Substitutions in a nanobody against a PWWP domain-containing protein

The target was a PWWP domain-containing protein from Bilateria, possibly a single domain of it: MEPLQLVWAKCRGYPWYPALIIDPKMPKGFIYNGVPLPVPPQDVLNLKKNYSHEPILYLVLFFDVKRTWQWLPPNKLELLGIDKAVDQAKMVESRKPTERKAVKKAFGDAMQFRKQVDGGK

The starting nanobody, numbered sequentially rather than by an antibody scheme, was: EVQLVESGGGLVQPGRSLTLSCAASGSISDDDAMGWYRQAPGKQRELVAAIGLDNTYYADSVKGRFTISRDNAKNSIYLQMNSLRPEDTALYYCARLDVDRIGKIYWGQGTQVTVSS

In silico complex, binder last:
């Protein structure tokens, strides 16, 4: 997995949720294919040390309302927007209607990000 | 709510120049990107040029001919379009890409550019 890939990301107690893999060394003000990428705050970067037992960590930015940052190992990540059946299954997985609505909205935001990066397709 | 207002479109002959302007009604963060998209009849909207803090982006079809610039004091961006071609004919939209809301684009209403003899 590489920076700028869209993923389904899993945190304990939450449904699989759309997110973006971010390069933790992203320079401020950088645009990728015309799209601005957020720089992780220093307190988020400092939290990586709390996961020193994990051999591989990715920094993700969720497409939730608050745009939450999280460090996650690869087994908590799956590619998003590759297999329509996988995407649909994740969007309907939660038994809570409010969670399903939030996940579907976040998936739409993730697909809009892809369109922006691909030049508005 | 931020509003974006484009101006400067018009009818021009091939080989001529136009400057598009876009004024924003709200504050624009230095970290946000601003850009120009265009949509020709029957085609999807495409990114033409964008400007961040440190760098710019141009679509291959406009490199060397178009220049994007930003005036933060006026909350405005500009697109200098030189050596215009008939294939540059489109409705041109100003856009703000909120760095804190990745995946969200705020659009202007568009200004028509027509390149024809």
């Amino acid at each position: 997995m590489e920076p700028l890939q869209l993923v389904w990301a899993k945190c304990r107690g939450y449904p699989w949720y759309p997110a973006l893999i971010i390069d933790p060394k992203m320079p401020k003000g950088f645009i990728y294919n015309g799209v601005p990428l957020p720089v992780p705050p220093q307190d988020v970067l400092n939290l990586k040390k709390n996961y020193s037992h994990e051999p591989i960590l990715y920094l993700v930015l969720f497409f939730d309302v608050k745009r939450t940052w999280q460090w996650l190992p690869p087994n908590k990540l799956e590619l998003l927007g590759i297999d329509k059946a996988v995407d649909q299954a994740k969007m309907v997985e939660s038994r809570k209607p409010t969670e399903r609505k939030a996940v579907k909205k976040a998936f739409g935001d993730a697909m809009q990000f892809r369109k922006q990066v691909d030049g508005g397709k | 709510e931020v509003q974006l207002v484009e101006s400067g479109g018009g009818l021009v002959q091939p080989g001529r120049s136009l400057t598009l302007s876009c004024a924003a009604s709200g504050s624009i963060s230095d970290d946000d990107a601003m850009g120009w998209y265009r949509q020709a009849p029957g085609k999807q909207r495409e990114l033409v040029a964008a400007i961040g803090l440190d760098n710019t982006y141009y679509a291959d079809s406009v490199k060397g001919r178009f220049t994007i610039s930003r005036d933060n004091a006026k909350n405005s961006i500009y697109l200098q379009m030189n050596s215009l071609r008939p294939e540059d004919t489109a409705l041109y939209y100003c856009a703000r890409l909120d760095v804190d809301r990745i995946g969200k684009i705020y659009w202007g209403q568009g200004t028509q550019v027509t390149v024809s003899s």

All structures and binding changes here were predicted by a computational model, and none was measured.

The first mutant carried L53D, which put a negative charge in place of a hydrophobic side chain in the binder's CDR2. The starting design, as the incumbent, had no reliable placement on the target, so L53 had no known contacts. With L53D, binding was expected to decrease relative to the incumbent. The mutant could not be placed either, leaving no contacts to explain the result.

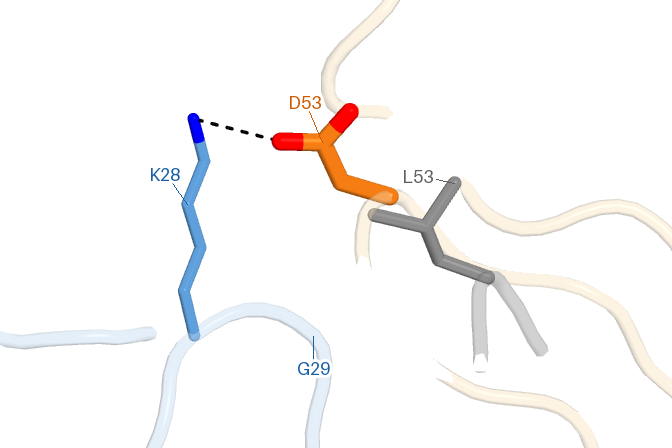
L53D near target K28 and G29, with the old side chain in gray, the new one in orange and target residues in blue. Here and below, any dashes link polar atoms that lie close in one sampled model; the text goes by what most predictions agree on, which may be fewer bonds.

Next, I51Y in CDR2 and R101W in CDR3 brought aromatic rings to positions whose partners were likewise unknown. This mutant was predicted to bind less strongly. Its position stayed uncertain, and the effects of the two substitutions could not be separated.

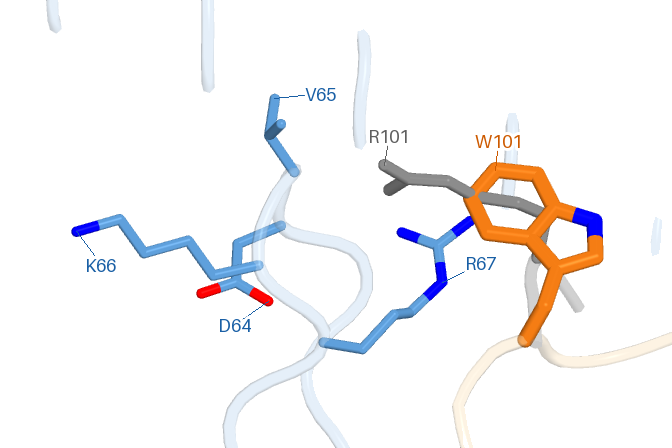
R101W with target D64, V65, K66 and R67.

V99W replaced a small CDR3 side chain, also without assigned contacts, with the largest one available. Introduced into the incumbent, it produced a loss in computed binding. The extra hydrophobic surface did not give the nanobody a definite site.

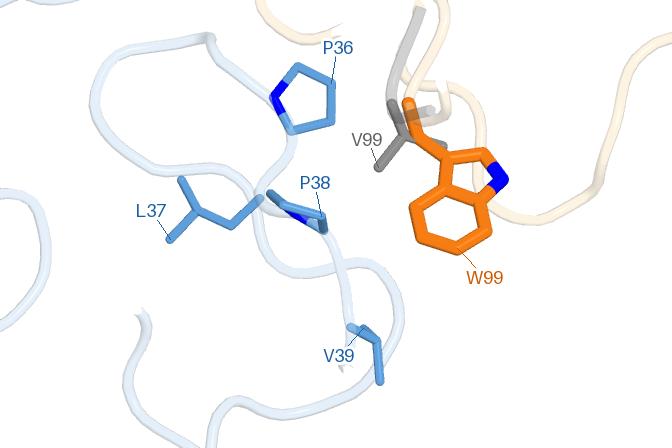
V99W beside target P36, L37, P38 and V39.

I102Y and I105T exchanged two CDR3 isoleucines, neither with known partners, for side chains bearing hydroxyl groups. By the model's estimate, this mutant should bind less tightly than the incumbent. No dependable structure of the complex emerged to show why.

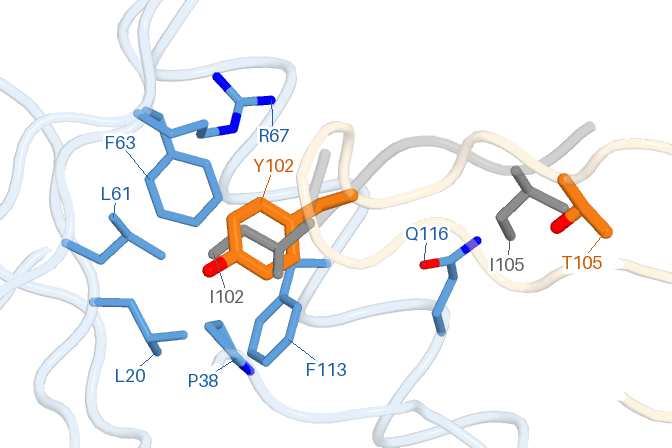
I102Y and I105T with target residues including L20, F63, R67 and F113.

In CDR2, I51W added a bulky ring and L53I moved a side chain's branch point closer to the backbone. Neither old residue had established contacts. What followed for predicted binding was impairment. The placement was again unresolved, and the starting design remained the incumbent.

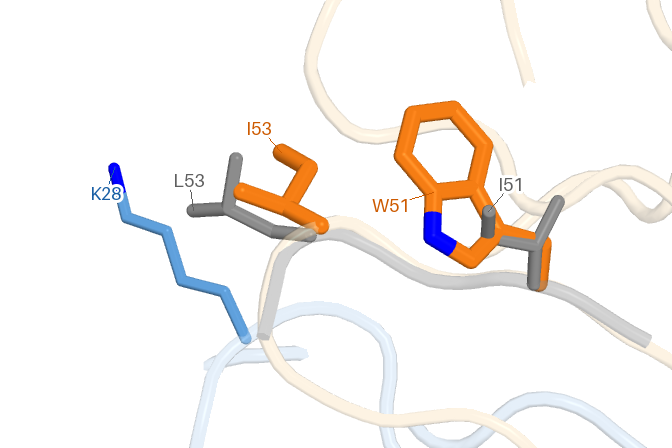
L53I and I51W near target K28, with the old binder laid onto the new pose.

Y57H swapped a CDR2 tyrosine, whose contacts were unknown, for a smaller ring that can donate and accept hydrogen bonds. Its predicted effect on binding, judged against the incumbent, was an improvement. The nanobody now had a credible position, with H57 resting against target N33, G34 and G120 and hydrogen bonding to the backbone of G120. Glycines leave their backbone accessible, which probably suited a compact polar ring. The Y57H mutant became the incumbent.

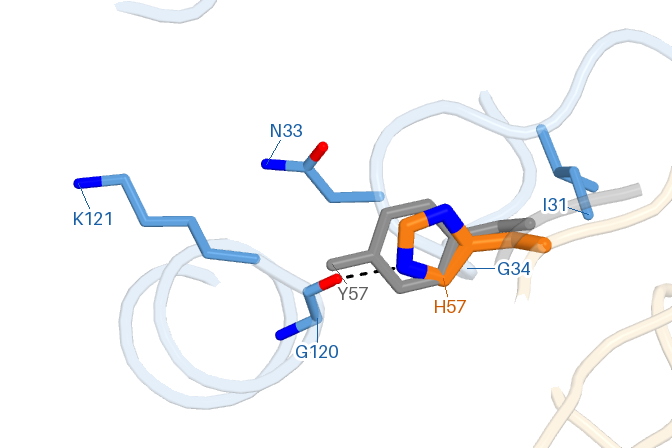
Y57H among target I31, N33, G34, G120 and K121.

The following mutant combined L97F and K104Y in CDR3. In the new incumbent, L97 lay against target P36, while K104 only grazed target Q116. With both substitutions, binding was expected to decrease sharply. The model could no longer place the nanobody with confidence. Added bulk or the lost positive charge might have been responsible, but neither substitution was tested alone.

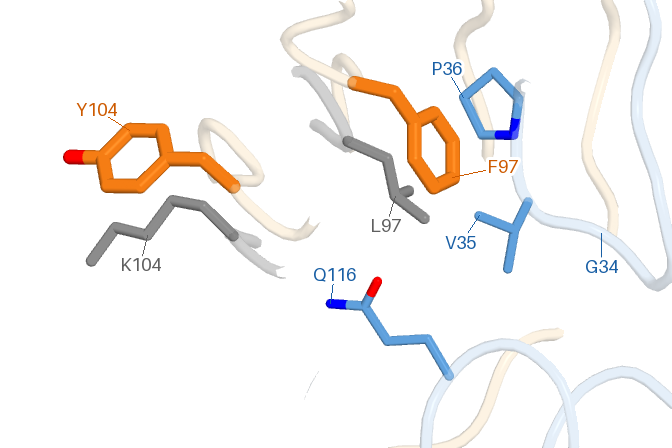
L97F and K104Y with target G34, V35, P36 and Q116.

A33Y in CDR1 came together with D100W in CDR3. The methyl group of A33 touched target P36, and D100 made marginal contact with target R67. This mutant was predicted to bind far less strongly, and it had no settled position. Tyrosine may have been too large for the space beside P36, although removing an acid near R67 could also have mattered.

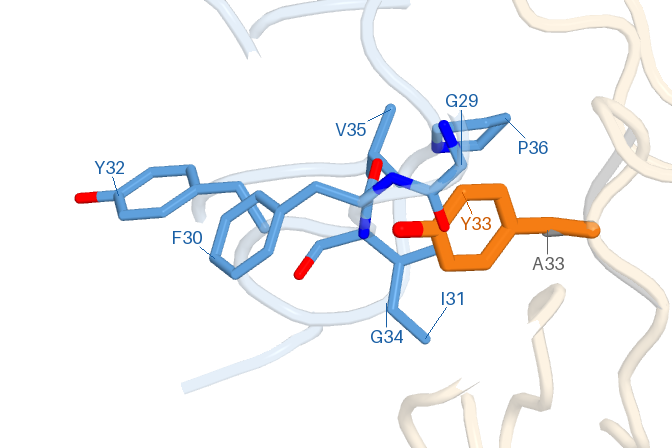
A33Y laid onto the earlier design's pose, with the target stretch from G29 to P36.

L53D was then tried on the Y57H background, where L53 leaned on target G29 and their backbones shared a hydrogen bond. Introduced into this incumbent, it produced a large loss in modelled binding. No trustworthy contacts remained. Aspartate could in principle make the same backbone bond, so the likelier cause was the side chain, a charged group being costly to shield from water where leucine had packed.

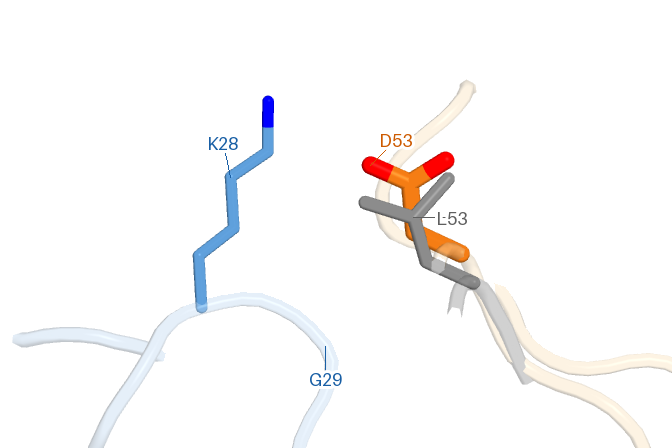
L53D beside target K28 and G29.

V99M lengthened one CDR3 side chain and R101E reversed the charge of another. V99 had nestled against target P36, L37 and P38, while R101 brushed target V65 and R67. According to the prediction, the mutant should bind much less tightly than the incumbent. Its placement became uncertain. An acid near R67 might have seemed attractive, but either that change or a poor fit of methionine against the prolines could have caused the loss.

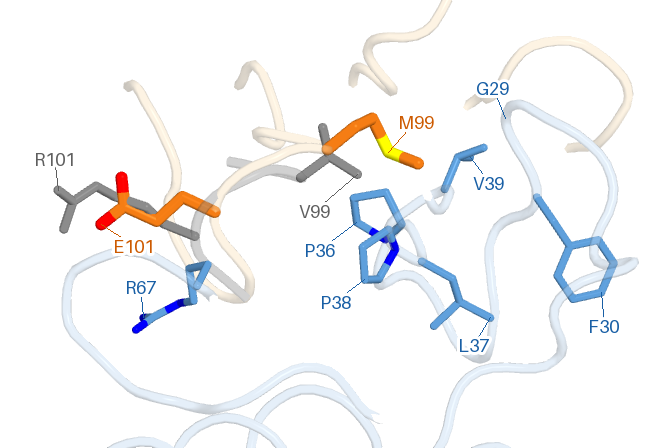
V99M and R101E with target residues including P36, L37, P38 and R67.

The binder was next changed by V99I and G103Q, both in CDR3. V99 had the same partners as before, and the backbone of G103 hydrogen bonded to target Q116. What followed was a severe impairment of predicted binding, with no reliable pose. The loop may have needed glycine's backbone freedom, or position 99 may have had no room for an extra carbon.

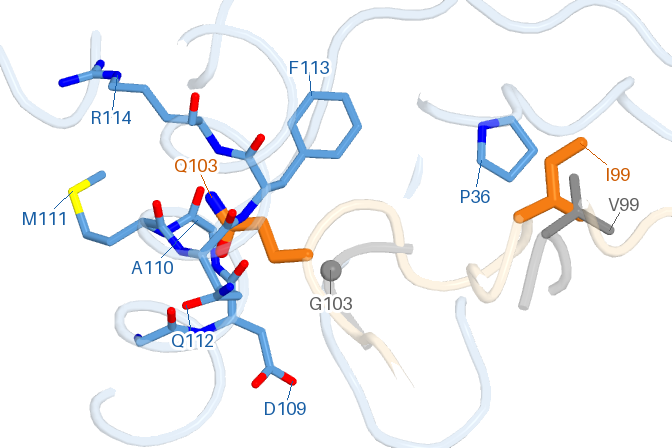
G103Q and V99I laid onto the earlier design's pose, with target P36 and the stretch from G108 to R114.

A50V and N55F enlarged two CDR2 residues. A50 sat against target G34, while N55 touched target F30 and I31 and hydrogen bonded to the I31 backbone. The computed effect on binding was a large reduction, and the nanobody lost its defined position. Phenylalanine cannot make asparagine's side-chain hydrogen bond, and valine may have crowded G34, so either could have contributed.

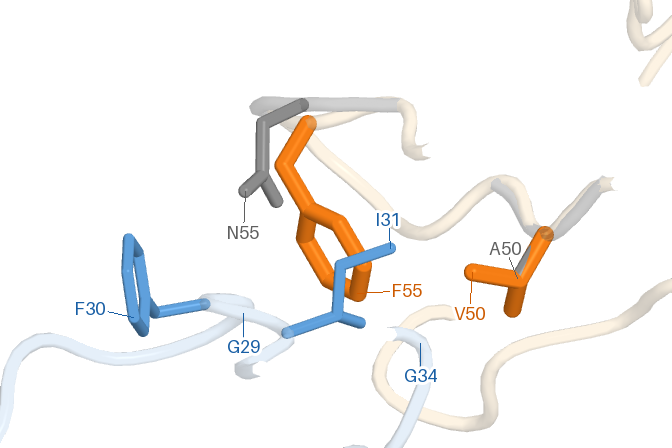
N55F and A50V laid onto the earlier design's pose, with target G29, F30, I31 and G34.

A33M altered only the CDR1 alanine that touched target P36. With methionine there, binding was expected to fall far below that of the incumbent. The complex could not be modelled with confidence. This single substitution suggested that position 33 had little spare room, which also fitted the earlier mutant containing A33Y.

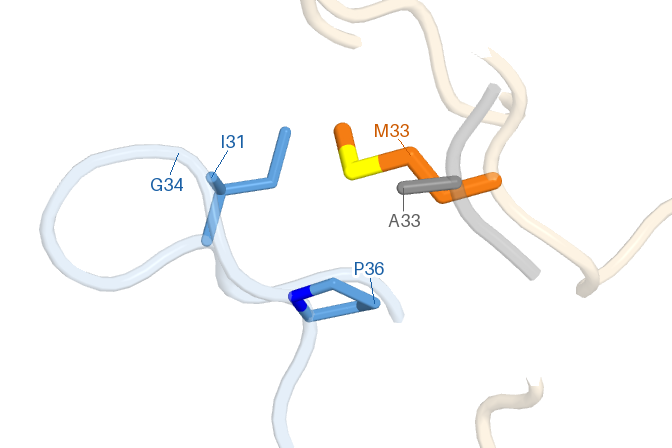
A33M with target I31, G34 and P36.

D31E lengthened a CDR1 acid that lay against target K28. The mutant was predicted to bind about as strongly as the incumbent. E31 kept the contact and formed a salt bridge with K28, but an ion pair between flexible side chains may gain little over their interactions with water. The substitution was not carried forward.

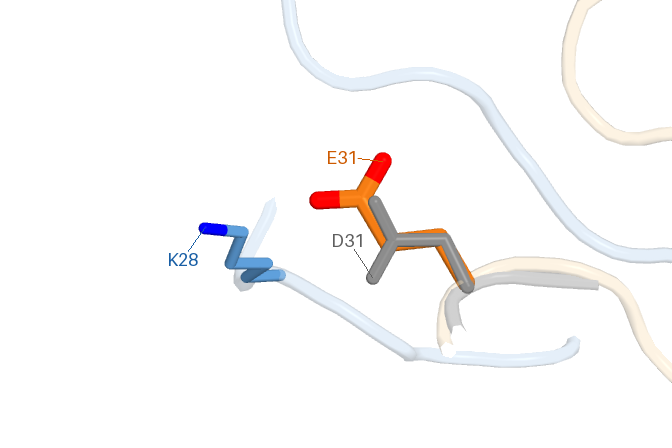
D31E next to target K28.

G52F in CDR2 was paired with L97F in CDR3. G52 had only skimmed target G29 and I31, and L97 rested on target P36. Introduced into the incumbent, the pair produced a large gain in predicted binding. F52 packed against G29, I31 and P36, while F97 kept the contact with P36. Binder L47, in the framework, now reached target G34 and G120, and binder A50 shifted from G34 to I31. Binder D31 lost its packing against target K28, and binder L53 its backbone bond to G29.

Aromatic rings pack well against proline, and F52 plausibly filled a gap, though the gain belonged to the pair. F97 was evidently acceptable here, despite its earlier showing alongside K104Y. Both substitutions joined Y57H in the incumbent.

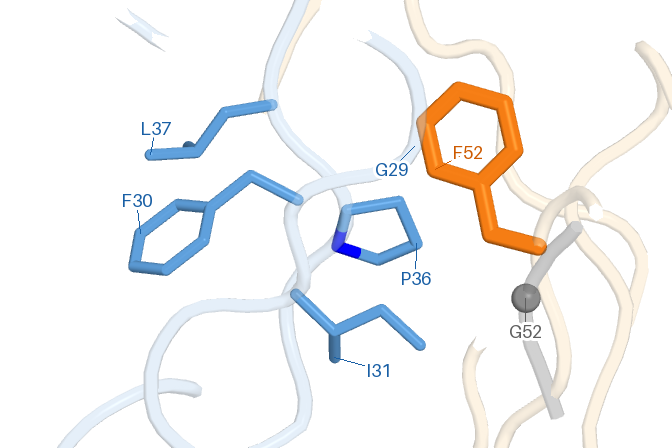
G52F with target G29, F30, I31, P36 and L37.

H57Y restored the original CDR2 tyrosine. By now H57 touched target I31, N33 and G34 and hydrogen bonded to the backbones of G34 and G120. In the model, this mutant should bind less tightly than the incumbent. Y57 lay against all of those residues but made neither hydrogen bond, suggesting that histidine's advantage came from its polar ring atoms. H57 stayed.

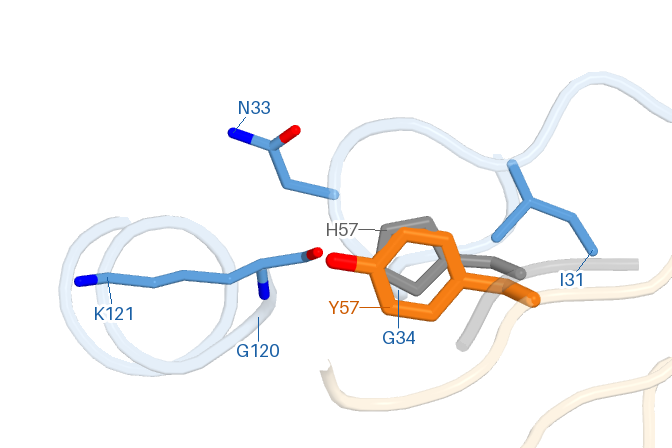
H57Y among target I31, N33, G34, G120 and K121.

CDR3 was then changed by F97W and V99P. F97 had contacted target P36, and V99 had spanned target P36, L37 and P38. The predicted consequence for binding was a large impairment. W97 still met P36, but P99 made only glancing contact with P38, and binder L47 lost touch with target G120. Losing valine's packing was a plausible cause, although the larger ring at 97 could have shared the blame.

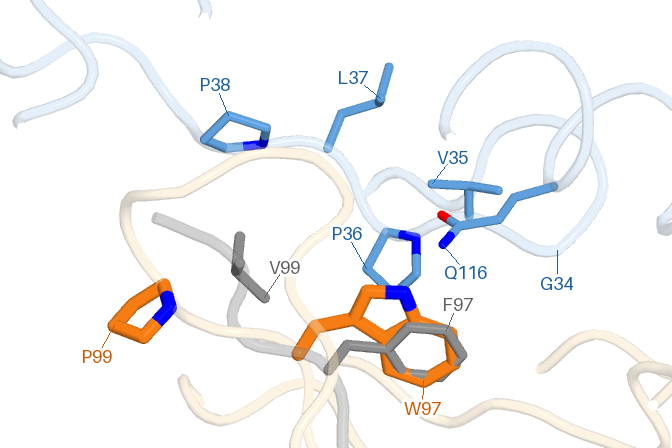
F97W and V99P with target G34 through P38 and Q116.

F52N put a smaller, polar amide in place of the CDR2 ring that covered target G29, I31 and P36. Its effect on computed binding, judged against the incumbent, was a reduction. N52 touched the same residues, so the partners alone did not explain the difference. Phenylalanine probably offered isoleucine and proline a broader nonpolar surface, and it was retained.

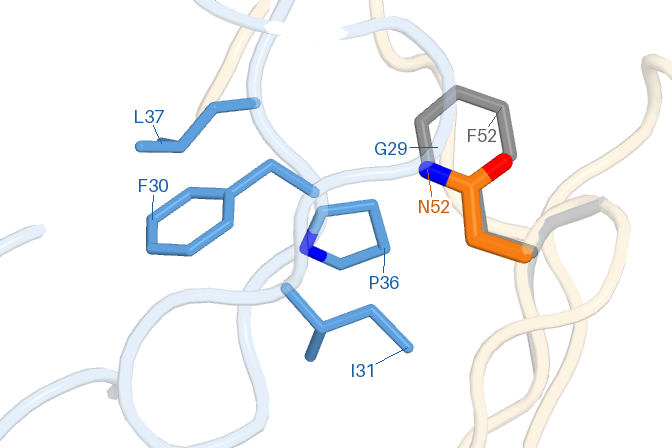
F52N with target G29, F30, I31, P36 and L37.

The best design overall carried G52F, Y57H and L97F. It had a confidently modelled interface and was predicted to bind far better than the starting nanobody.

Its sequence was: EVQLVESGGGLVQPGRSLTLSCAASGSISDDDAMGWYRQAPGKQRELVAAIFLDNTHYADSVKGRFTISRDNAKNSIYLQMNSLRPEDTALYYCARFDVDRIGKIYWGQGTQVTVSS

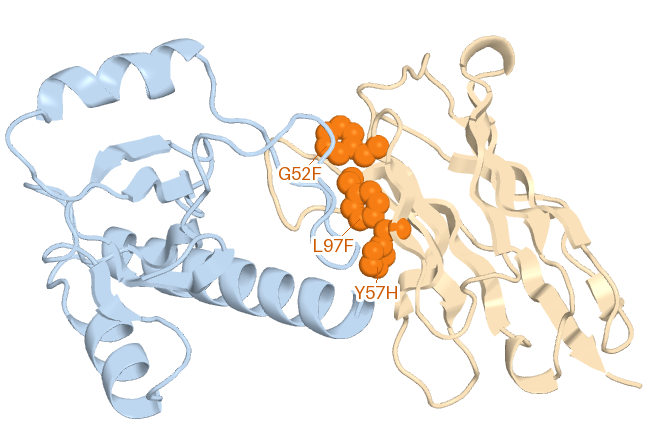
The whole final complex, with the target in pale blue, the binder in pale orange and side chains that differ from the start as orange spheres.

The predictions favored a binder that fitted closely around the target loop from K28 to P38. The best supported choices were histidine at binder position 57, bonding to the backbones of target G34 and G120, and phenylalanine at 52, covering target G29, I31 and P36. Tyrosine at 57 and asparagine at 52 each did worse as single substitutions. Target P36 was further surrounded by the binder's small A33, aromatic F97 and compact V99.

Other contacts were less directly tested. Binder D31 formed a salt bridge with target K28 in the final model, and either acid had served about equally there. Binder L53 lay against target K28 and G29, N55 bonded to the G29 backbone, and L47 and A50 added nonpolar packing. In CDR3, I102 sat against target L37, F63 and F113, and the backbones of I102 and G103 bonded to target R67 and Q116, respectively.

The predictions argued against an acid at binder position 53 and against larger side chains at 33 or 99. Mutants that put proline at 99 or replaced N55 or G103 also fared badly, though each carried a second substitution. Overall, the model favored nonpolar surface fitted around the target's prolines, compact polar groups facing its exposed backbone, and added bulk only where there appeared to be room.